Side-chain substitutions in a minibinder against a Rhizobium protein

The target is a putative quinol monooxygenase from Rhizobium. Its site combines a helical surface with a neighbouring strand and loops.

Target sequence: MVRLKIHPGKLDEFKRIAADSIRVAREKDTGTIRYDIFLNDNETEAVVYEEFANPAARLEHLANLDGNVAGMLAIVDMQAVVSF

Starting 94-residue minibinder: SKYSDGLSPKERIIQFKKLVAFLSLAKKTTDPKELAKMMRKWLKDNGYHGVDKILRVMLMDLRDTAKNVKDSGVPERTIRIISLIVKALDIILN

Predicted structure:
Amino acid sequence: MVRLKIHPGKLDEFKRIAADSIRVAREKDTGTIRYDIFLNDNETEAVVYEEFANPAARLEHLANLDGNVAGMLAIVDMQAVVSF
Amino acid sequence: SKYSDGLSPKERIIQFKKLVAFLSLAKKTTDPKELAKMMRKWLKDNGYHGVDKILRVMLMDLRDTAKNVKDSGVPERTIRIISLIVKALDIILN
Repeated sequence: MVRLKIHPGKLDEFKRIAADSIRVAREKDTGTIRYDIFLNDNETEAVVYEEFANPAARLEHLANLDGNVAGMLAIVDMQAVVSF
Repeated sequence: SKYSDGLSPKERIIQFKKLVAFLSLAKKTTDPKELAKMMRKWLKDNGYHGVDKILRVMLMDLRDTAKNVKDSGVPERTIRIISLIVKALDIILN
């Protein structure tokens, strides 16, 4: 699980990158079981729920995300990472 | 993973950011010397003065496990990226 705080004014860009990241997981990942992104009610924070078959599948996923990870990190503050 | 579980919440975020950056950089070259140079630059640009051995240990374990498990599900490209990062970390740490 990863918790993110979205920078003010970046919600539309966040949604675009989030949607593309979900598509990447569906189309390119071989070991991703779950990759879901939820917004809180006022759309200022997000939680990424992820489940992978094994630790290598997580690294595959992160590599497949490529520029989306850098783009996301530029528009959010990472609040918590439970495990990687 | 057992490696991140031993880290404080703040340290987990830091190591995760480093890992993400290194994976992205490793897609841009096949030369471990060039990757080490790019990783050093990224660390400096982001205010980090070093690399923890924990990422190297974690990646080595993962690489070796993926190579030894016949049906690991890990694509060969992913194993090559992990191996490349490990080589670059050896250059940085030595």

The target's helices present nonpolar Pro55, Ala56, Leu59, Leu62, Ala63 and Val69, with charged Arg58, Glu60 and Asp66 nearby. Its strand runs from Met78 toward the terminal Phe84. All structures and outcomes here come from computation, not experiment. Each mutant carries substitutions in the binder and is compared with the parent, the best design so far.

What effect does Leu19→Asp have on binding? A neutral one: predicted binding is about the same, and the parent stays. Leucine in binder helix 2 rests against target Leu59 and Phe84, whereas aspartate forms a salt bridge with target Arg58. The pose shifts and the binder's N-terminus loses hydrogen bonds, so gains and losses may cancel.

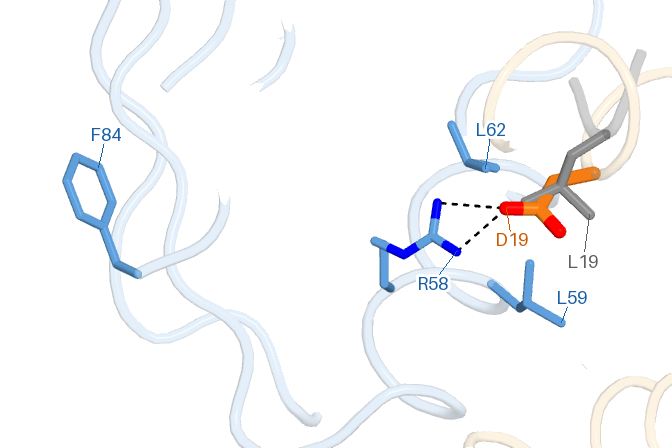
Leu19→Asp, with the old side chain gray, the new one orange, and target Arg58, Leu59, Leu62 and Phe84 blue. These views use one predicted model apiece and draw its polar contacts as dashes; the text goes by what most predictions agree on, which may be fewer bonds.

Do Lys27→Glu and Val74→Thr affect binding? They seem to: predicted binding weakens greatly. In the parent, Lys27 pairs with target Asp66 and loop residue Val74 touches target Ala56. The mutant cannot be placed reliably. Repulsion from target Asp66 is plausible, but either substitution could be responsible.

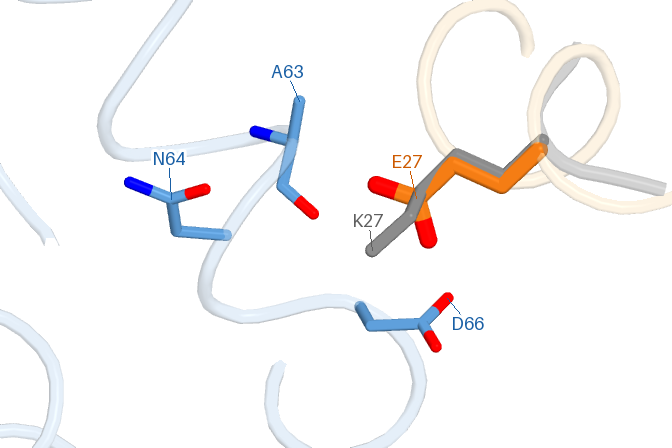
Lys27→Glu, laid onto the parent's pose, near target Ala63, Asn64 and Asp66.

Is Ser1→Glu predicted to make a better binder? No, a worse one. Serine hydrogen-bonds to target Ser83 and the Phe84 backbone, while glutamate finds no stable partner, which may loosen this end of the interface.

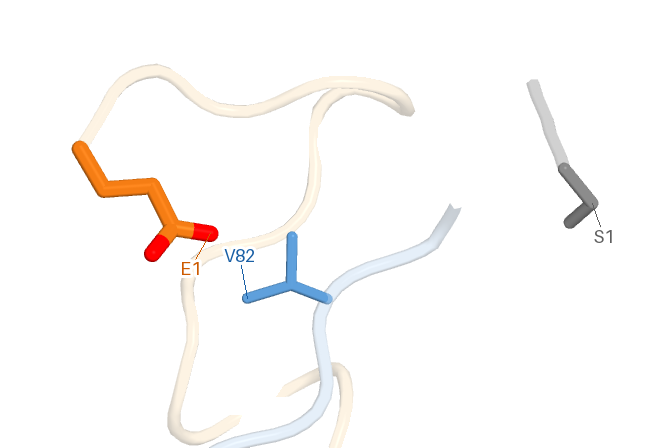
Ser1→Glu near target Val82, with the parent laid onto the new pose.

How do Leu62→Gln and Ile81→Asn affect binding? Very unfavourably: predicted binding suffers badly. Binder Leu62, in helix 4, covers target Pro55, Ala56 and Leu59, while Ile81 in helix 5 grazes target Ala63. No dependable pose emerges, perhaps because polar amides suit these nonpolar surfaces poorly.

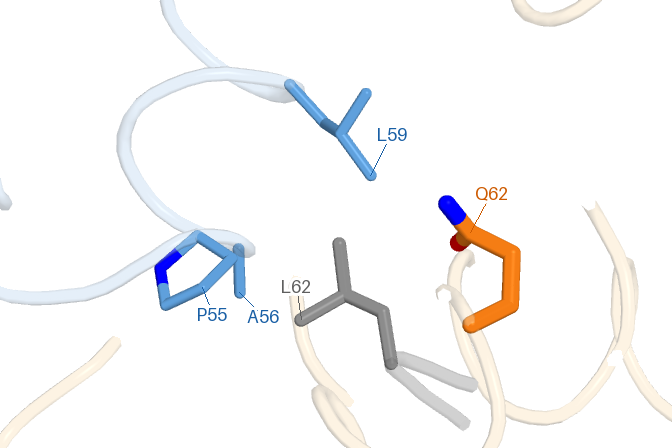
Binder Leu62→Gln beside target Pro55, Ala56 and Leu59.

Does Leu62→Ile affect binding? It seems to: predicted binding improves greatly, and this mutant becomes the parent. Isoleucine meets the same target residues, Pro55, Ala56 and Leu59. Binder Leu23 gains contact with target Leu59, though some packing on target Ala80 and Phe84 disappears. Branching nearer the backbone may settle the helices differently, but the contacts do not explain so large a gain.

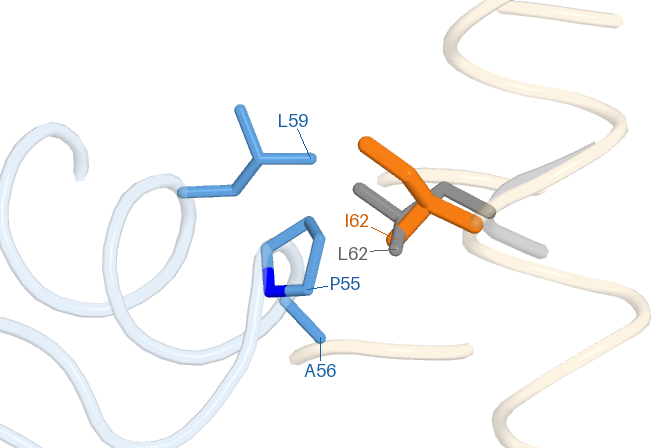
Binder Leu62→Ile beside target Pro55, Ala56 and Leu59.

Is the Ala26→Gln mutant predicted to bind better? No, far worse. This helix 2 alanine has no lasting target contact, yet the mutant lacks a reliable pose. The contacts offer no explanation, though a larger side chain might disturb the binder's own packing.

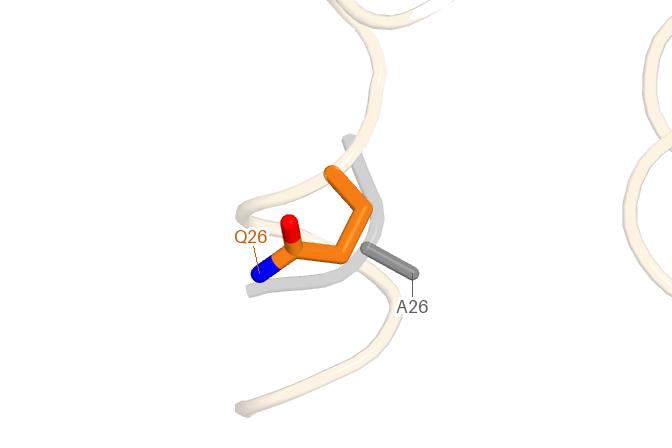
Ala26→Gln, with no target residue close enough to draw.

What is the effect of Phe16→Val? Strongly unfavourable: modelled binding falls sharply. The ring reaches from helix 2 to target Leu62, Met78 and Val81, whereas valine reaches only Met78. It is probably too small to span the target's helix and strand.

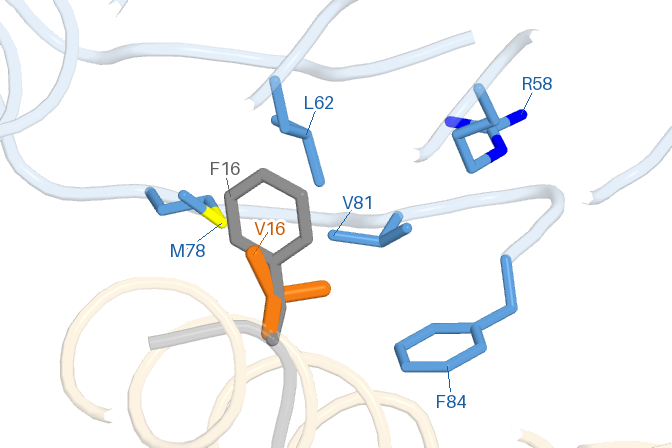
Phe16→Val among target Leu62, Met78, Val81 and Phe84.

Does Arg12→Gly alter binding? It appears to: predicted binding is much weaker. Both residues merely brush the target around Val81 and Phe84, but binder Leu23 loses its packing on target Leu59, and binder Lys27 its packing on target Ala63. Flexible glycine may destabilise helix 2, which carries all three positions.

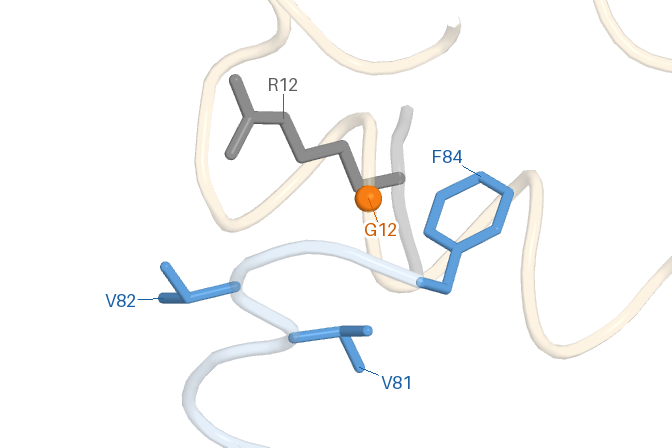
Arg12→Gly near target Val81, Val82 and Phe84.

Is Ser4→Met with Leu23→Asn predicted to be better? No, far worse. Position 4, in helix 1, touches target Phe84 either way. Position 23, in helix 2, gives up target Leu59 and Leu62 for Ala63. Losing nonpolar cover over those leucines is a likely cost, although the two substitutions are not separated.

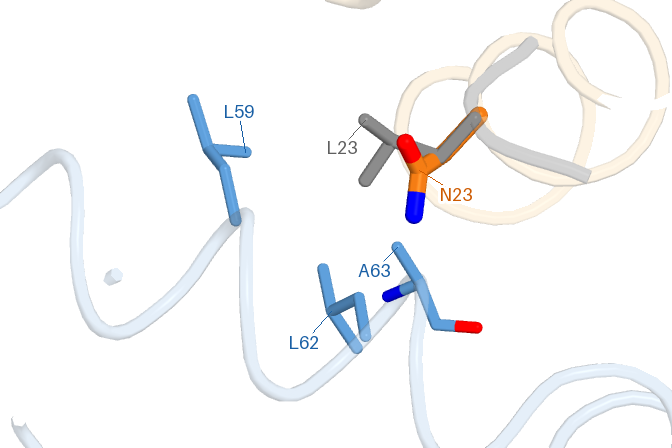
Leu23→Asn beside target Leu59, Leu62 and Ala63.

How does Thr78→Arg affect binding? Unfavourably: predicted binding suffers. From helix 5, arginine keeps threonine's contact with target Glu60, reaches target Ala63 and hydrogen-bonds to target Asn64. However, binder Val20 and Leu23 lose target Leu62 and Leu59 respectively, so the new bond may not repay the lost packing.

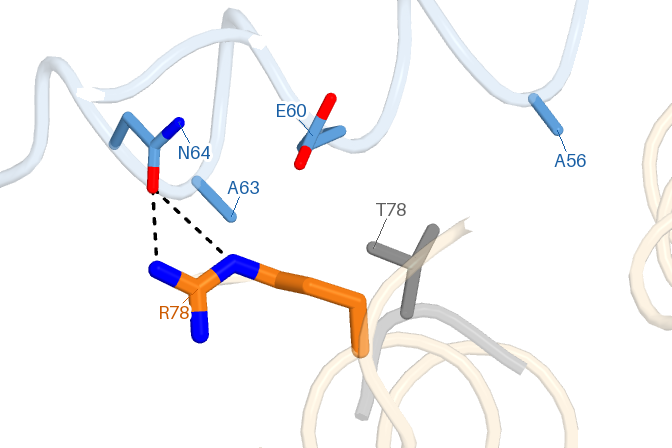
Thr78→Arg beside target Glu60, Ala63 and Asn64.

Does Ile13→Val make a difference? It seems to: modelled binding weakens. Both side chains lie against target Met78 from helix 2, so the contacts show no clear cause. Being one carbon smaller, valine may fit less snugly.

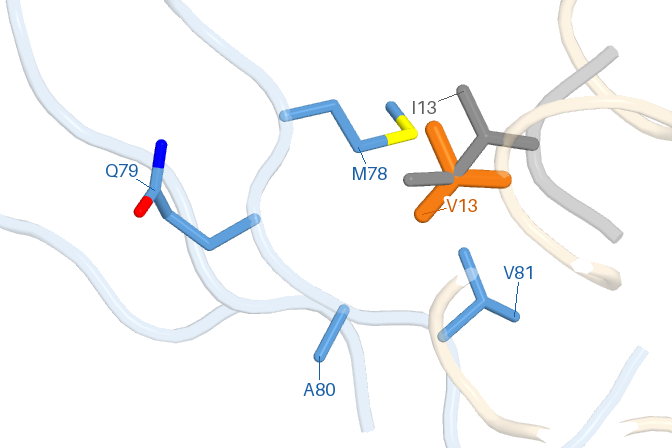
Ile13→Val beside target Met78, Gln79, Ala80 and Val81.

Is Ser1→Tyr expected to improve binding? No, it is predicted to be far worse. Serine touches target Phe84 and hydrogen-bonds to its backbone, while tyrosine leans on target Ser83 instead. The bulky ring probably cannot reproduce that close polar contact.

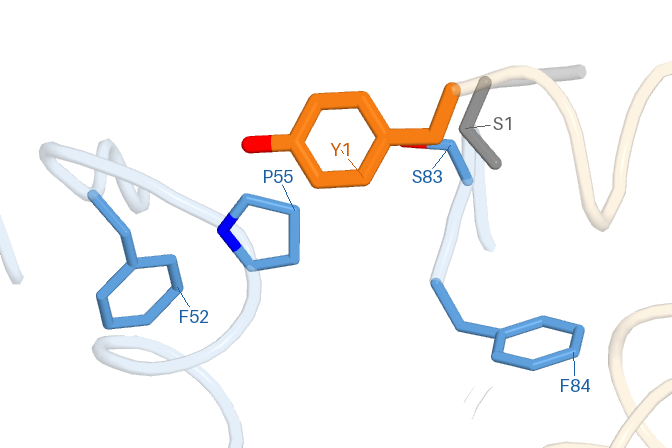
Ser1→Tyr near target Phe52, Pro55, Ser83 and Phe84.

What effect does Ser1→Glu have now that the parent carries Ile62? A very unfavourable one: predicted binding drops steeply. The hydrogen bond to target Phe84 goes, and binder Ser4, Gln15 and Leu55 also lose that residue. A negative charge may sit poorly beside the target's C-terminus, but tyrosine's result suggests that serine's small size and bonding geometry matter too.

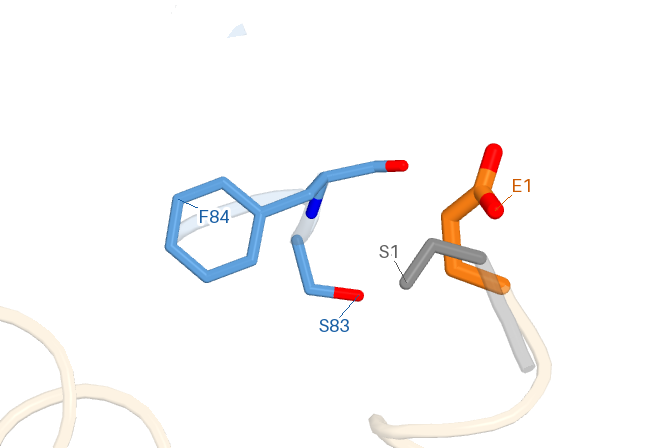
Ser1→Glu near target Ser83 and Phe84.

Do Leu23→Ile and Lys27→Arg change binding? They seem to: predicted binding improves, and both pass into the new parent. Ile23 keeps target Leu62 and exchanges target Leu59 for Ala63, while binder Leu19 gains target Leu62. Arg27 preserves lysine's hydrogen bond to the target Ala63 backbone and salt bridge to target Asp66, and now also lies against that aspartate. Its broad charged group may suit this polar edge, but neither substitution can be credited alone.

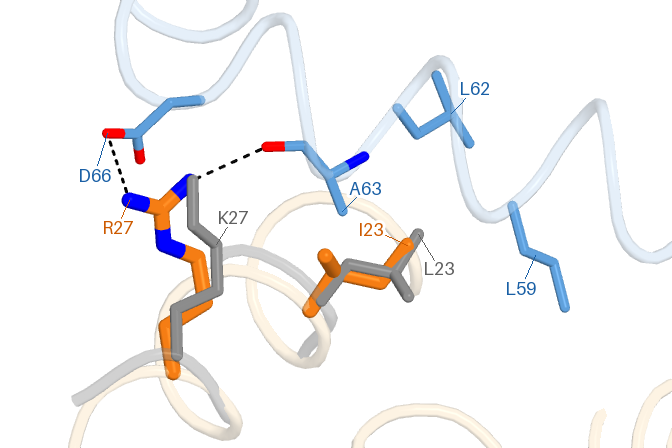
Leu23→Ile and Lys27→Arg beside target Leu59, Leu62, Ala63 and Asp66.

Is Met58→Gln with Glu76→Lys predicted to bind better? No, far worse. These positions, in helices 4 and 5, hold no persistent target contact in parent or mutant. Contacts are even gained elsewhere, leaving the decline unexplained.

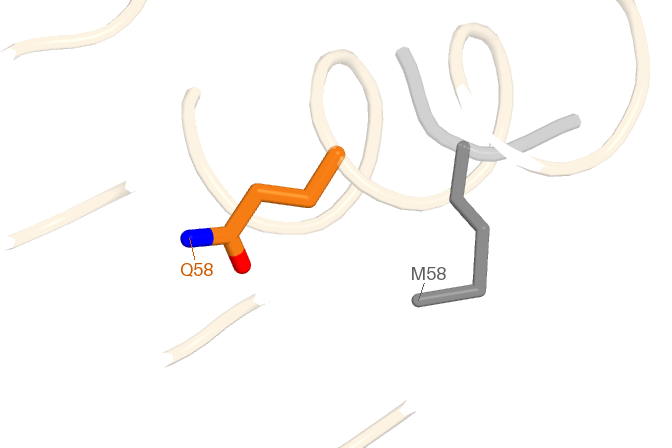
Met58→Gln, with the parent laid onto the new pose and no target residue near enough to draw.

How do Ile23→Leu and Thr30→Asp affect binding? Unfavourably: computed binding declines. Leucine adds target Leu59 to isoleucine's contacts, but binder Leu19 loses target Leu62. Loop position 30 has no stable target partner either way. This fits a preference for isoleucine at position 23, though the aspartate could also be responsible.

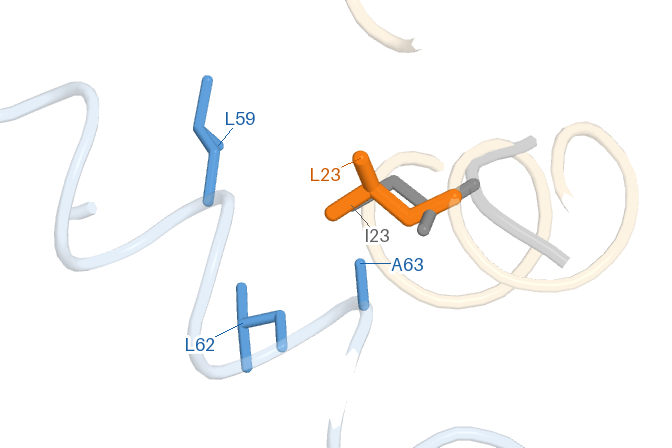
Ile23→Leu beside target Leu59, Leu62 and Ala63.

Do Ile23→Val and Thr65→Met influence binding? They do not appear to: predicted binding is comparable, and the parent stays. Valine retains target Leu62 and Ala63, and methionine in helix 4 retains target Pro55 and Ala56. Both gain target Leu59 as binder Leu19 loses it, suggesting that packing is simply redistributed.

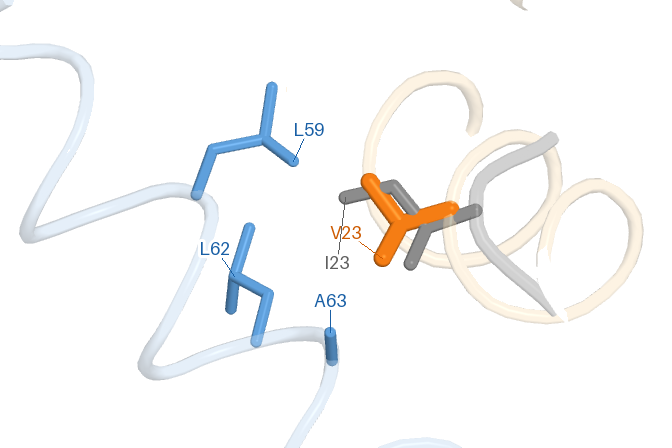
Ile23→Val beside target Leu59, Leu62 and Ala63.

Is Ile13→Val with Ile62→Met predicted to be better? No, worse. Valine keeps target Met78 and adds Ala80. Binder Ile62 only skims target Leu59 in this parent, whereas methionine engages target Pro55, Arg58 and Leu59. The pose shifts, however, and binder Arg27 loses its hydrogen bond to target Ala63. Since Ile13→Val is unfavourable alone in an earlier parent, methionine's share is uncertain.

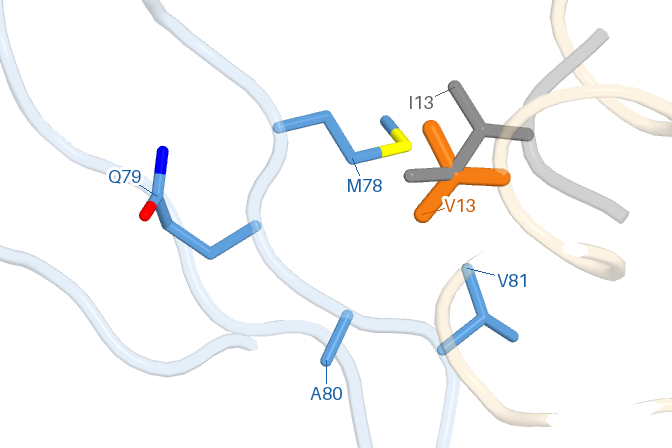
Ile13→Val near target Met78, Gln79, Ala80 and Val81.

The best design overall carries Leu23→Ile, Lys27→Arg and Leu62→Ile. Its interface is modelled with confidence, and it is predicted to bind far better than the starting design.

Final sequence: SKYSDGLSPKERIIQFKKLVAFISLARKTTDPKELAKMMRKWLKDNGYHGVDKILRVMLMDIRDTAKNVKDSGVPERTIRIISLIVKALDIILN

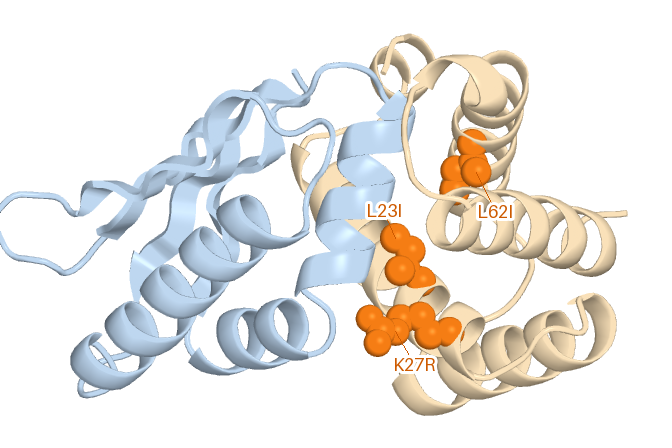
The final complex, with the target pale blue, the binder pale orange and side chains that differ from the start as orange spheres.

The predictions favour a nonpolar face on binder helix 2: isoleucine at 13 against target Met78, a large ring at 16 between target Leu62 and Met78, and a branched aliphatic residue at 23 over target Leu62 and Ala63. Binder Leu19 and Val20 extend this face, although position 19 tolerates an aspartate that pairs with target Arg58. At 27 they favour a positive charge facing target Asp66, with arginine alongside Ile23 faring best. Isoleucine is preferred at binder position 62, while binder Thr65, Val74, Pro75, Thr78 and Ile82 cover the target helix from Pro55 to Glu60.

The predictions disfavour smaller side chains at binder positions 13 and 16, glycine at 12, arginine at 78, and bulky or acidic replacements for Ser1. Polar residues at 23 or 62 and an acid at 27 also look risky, though each is seen only in a double mutant. Positions without direct contact, such as binder Ala26, are not automatically free to change, and added contacts alone do not ensure stronger predicted binding.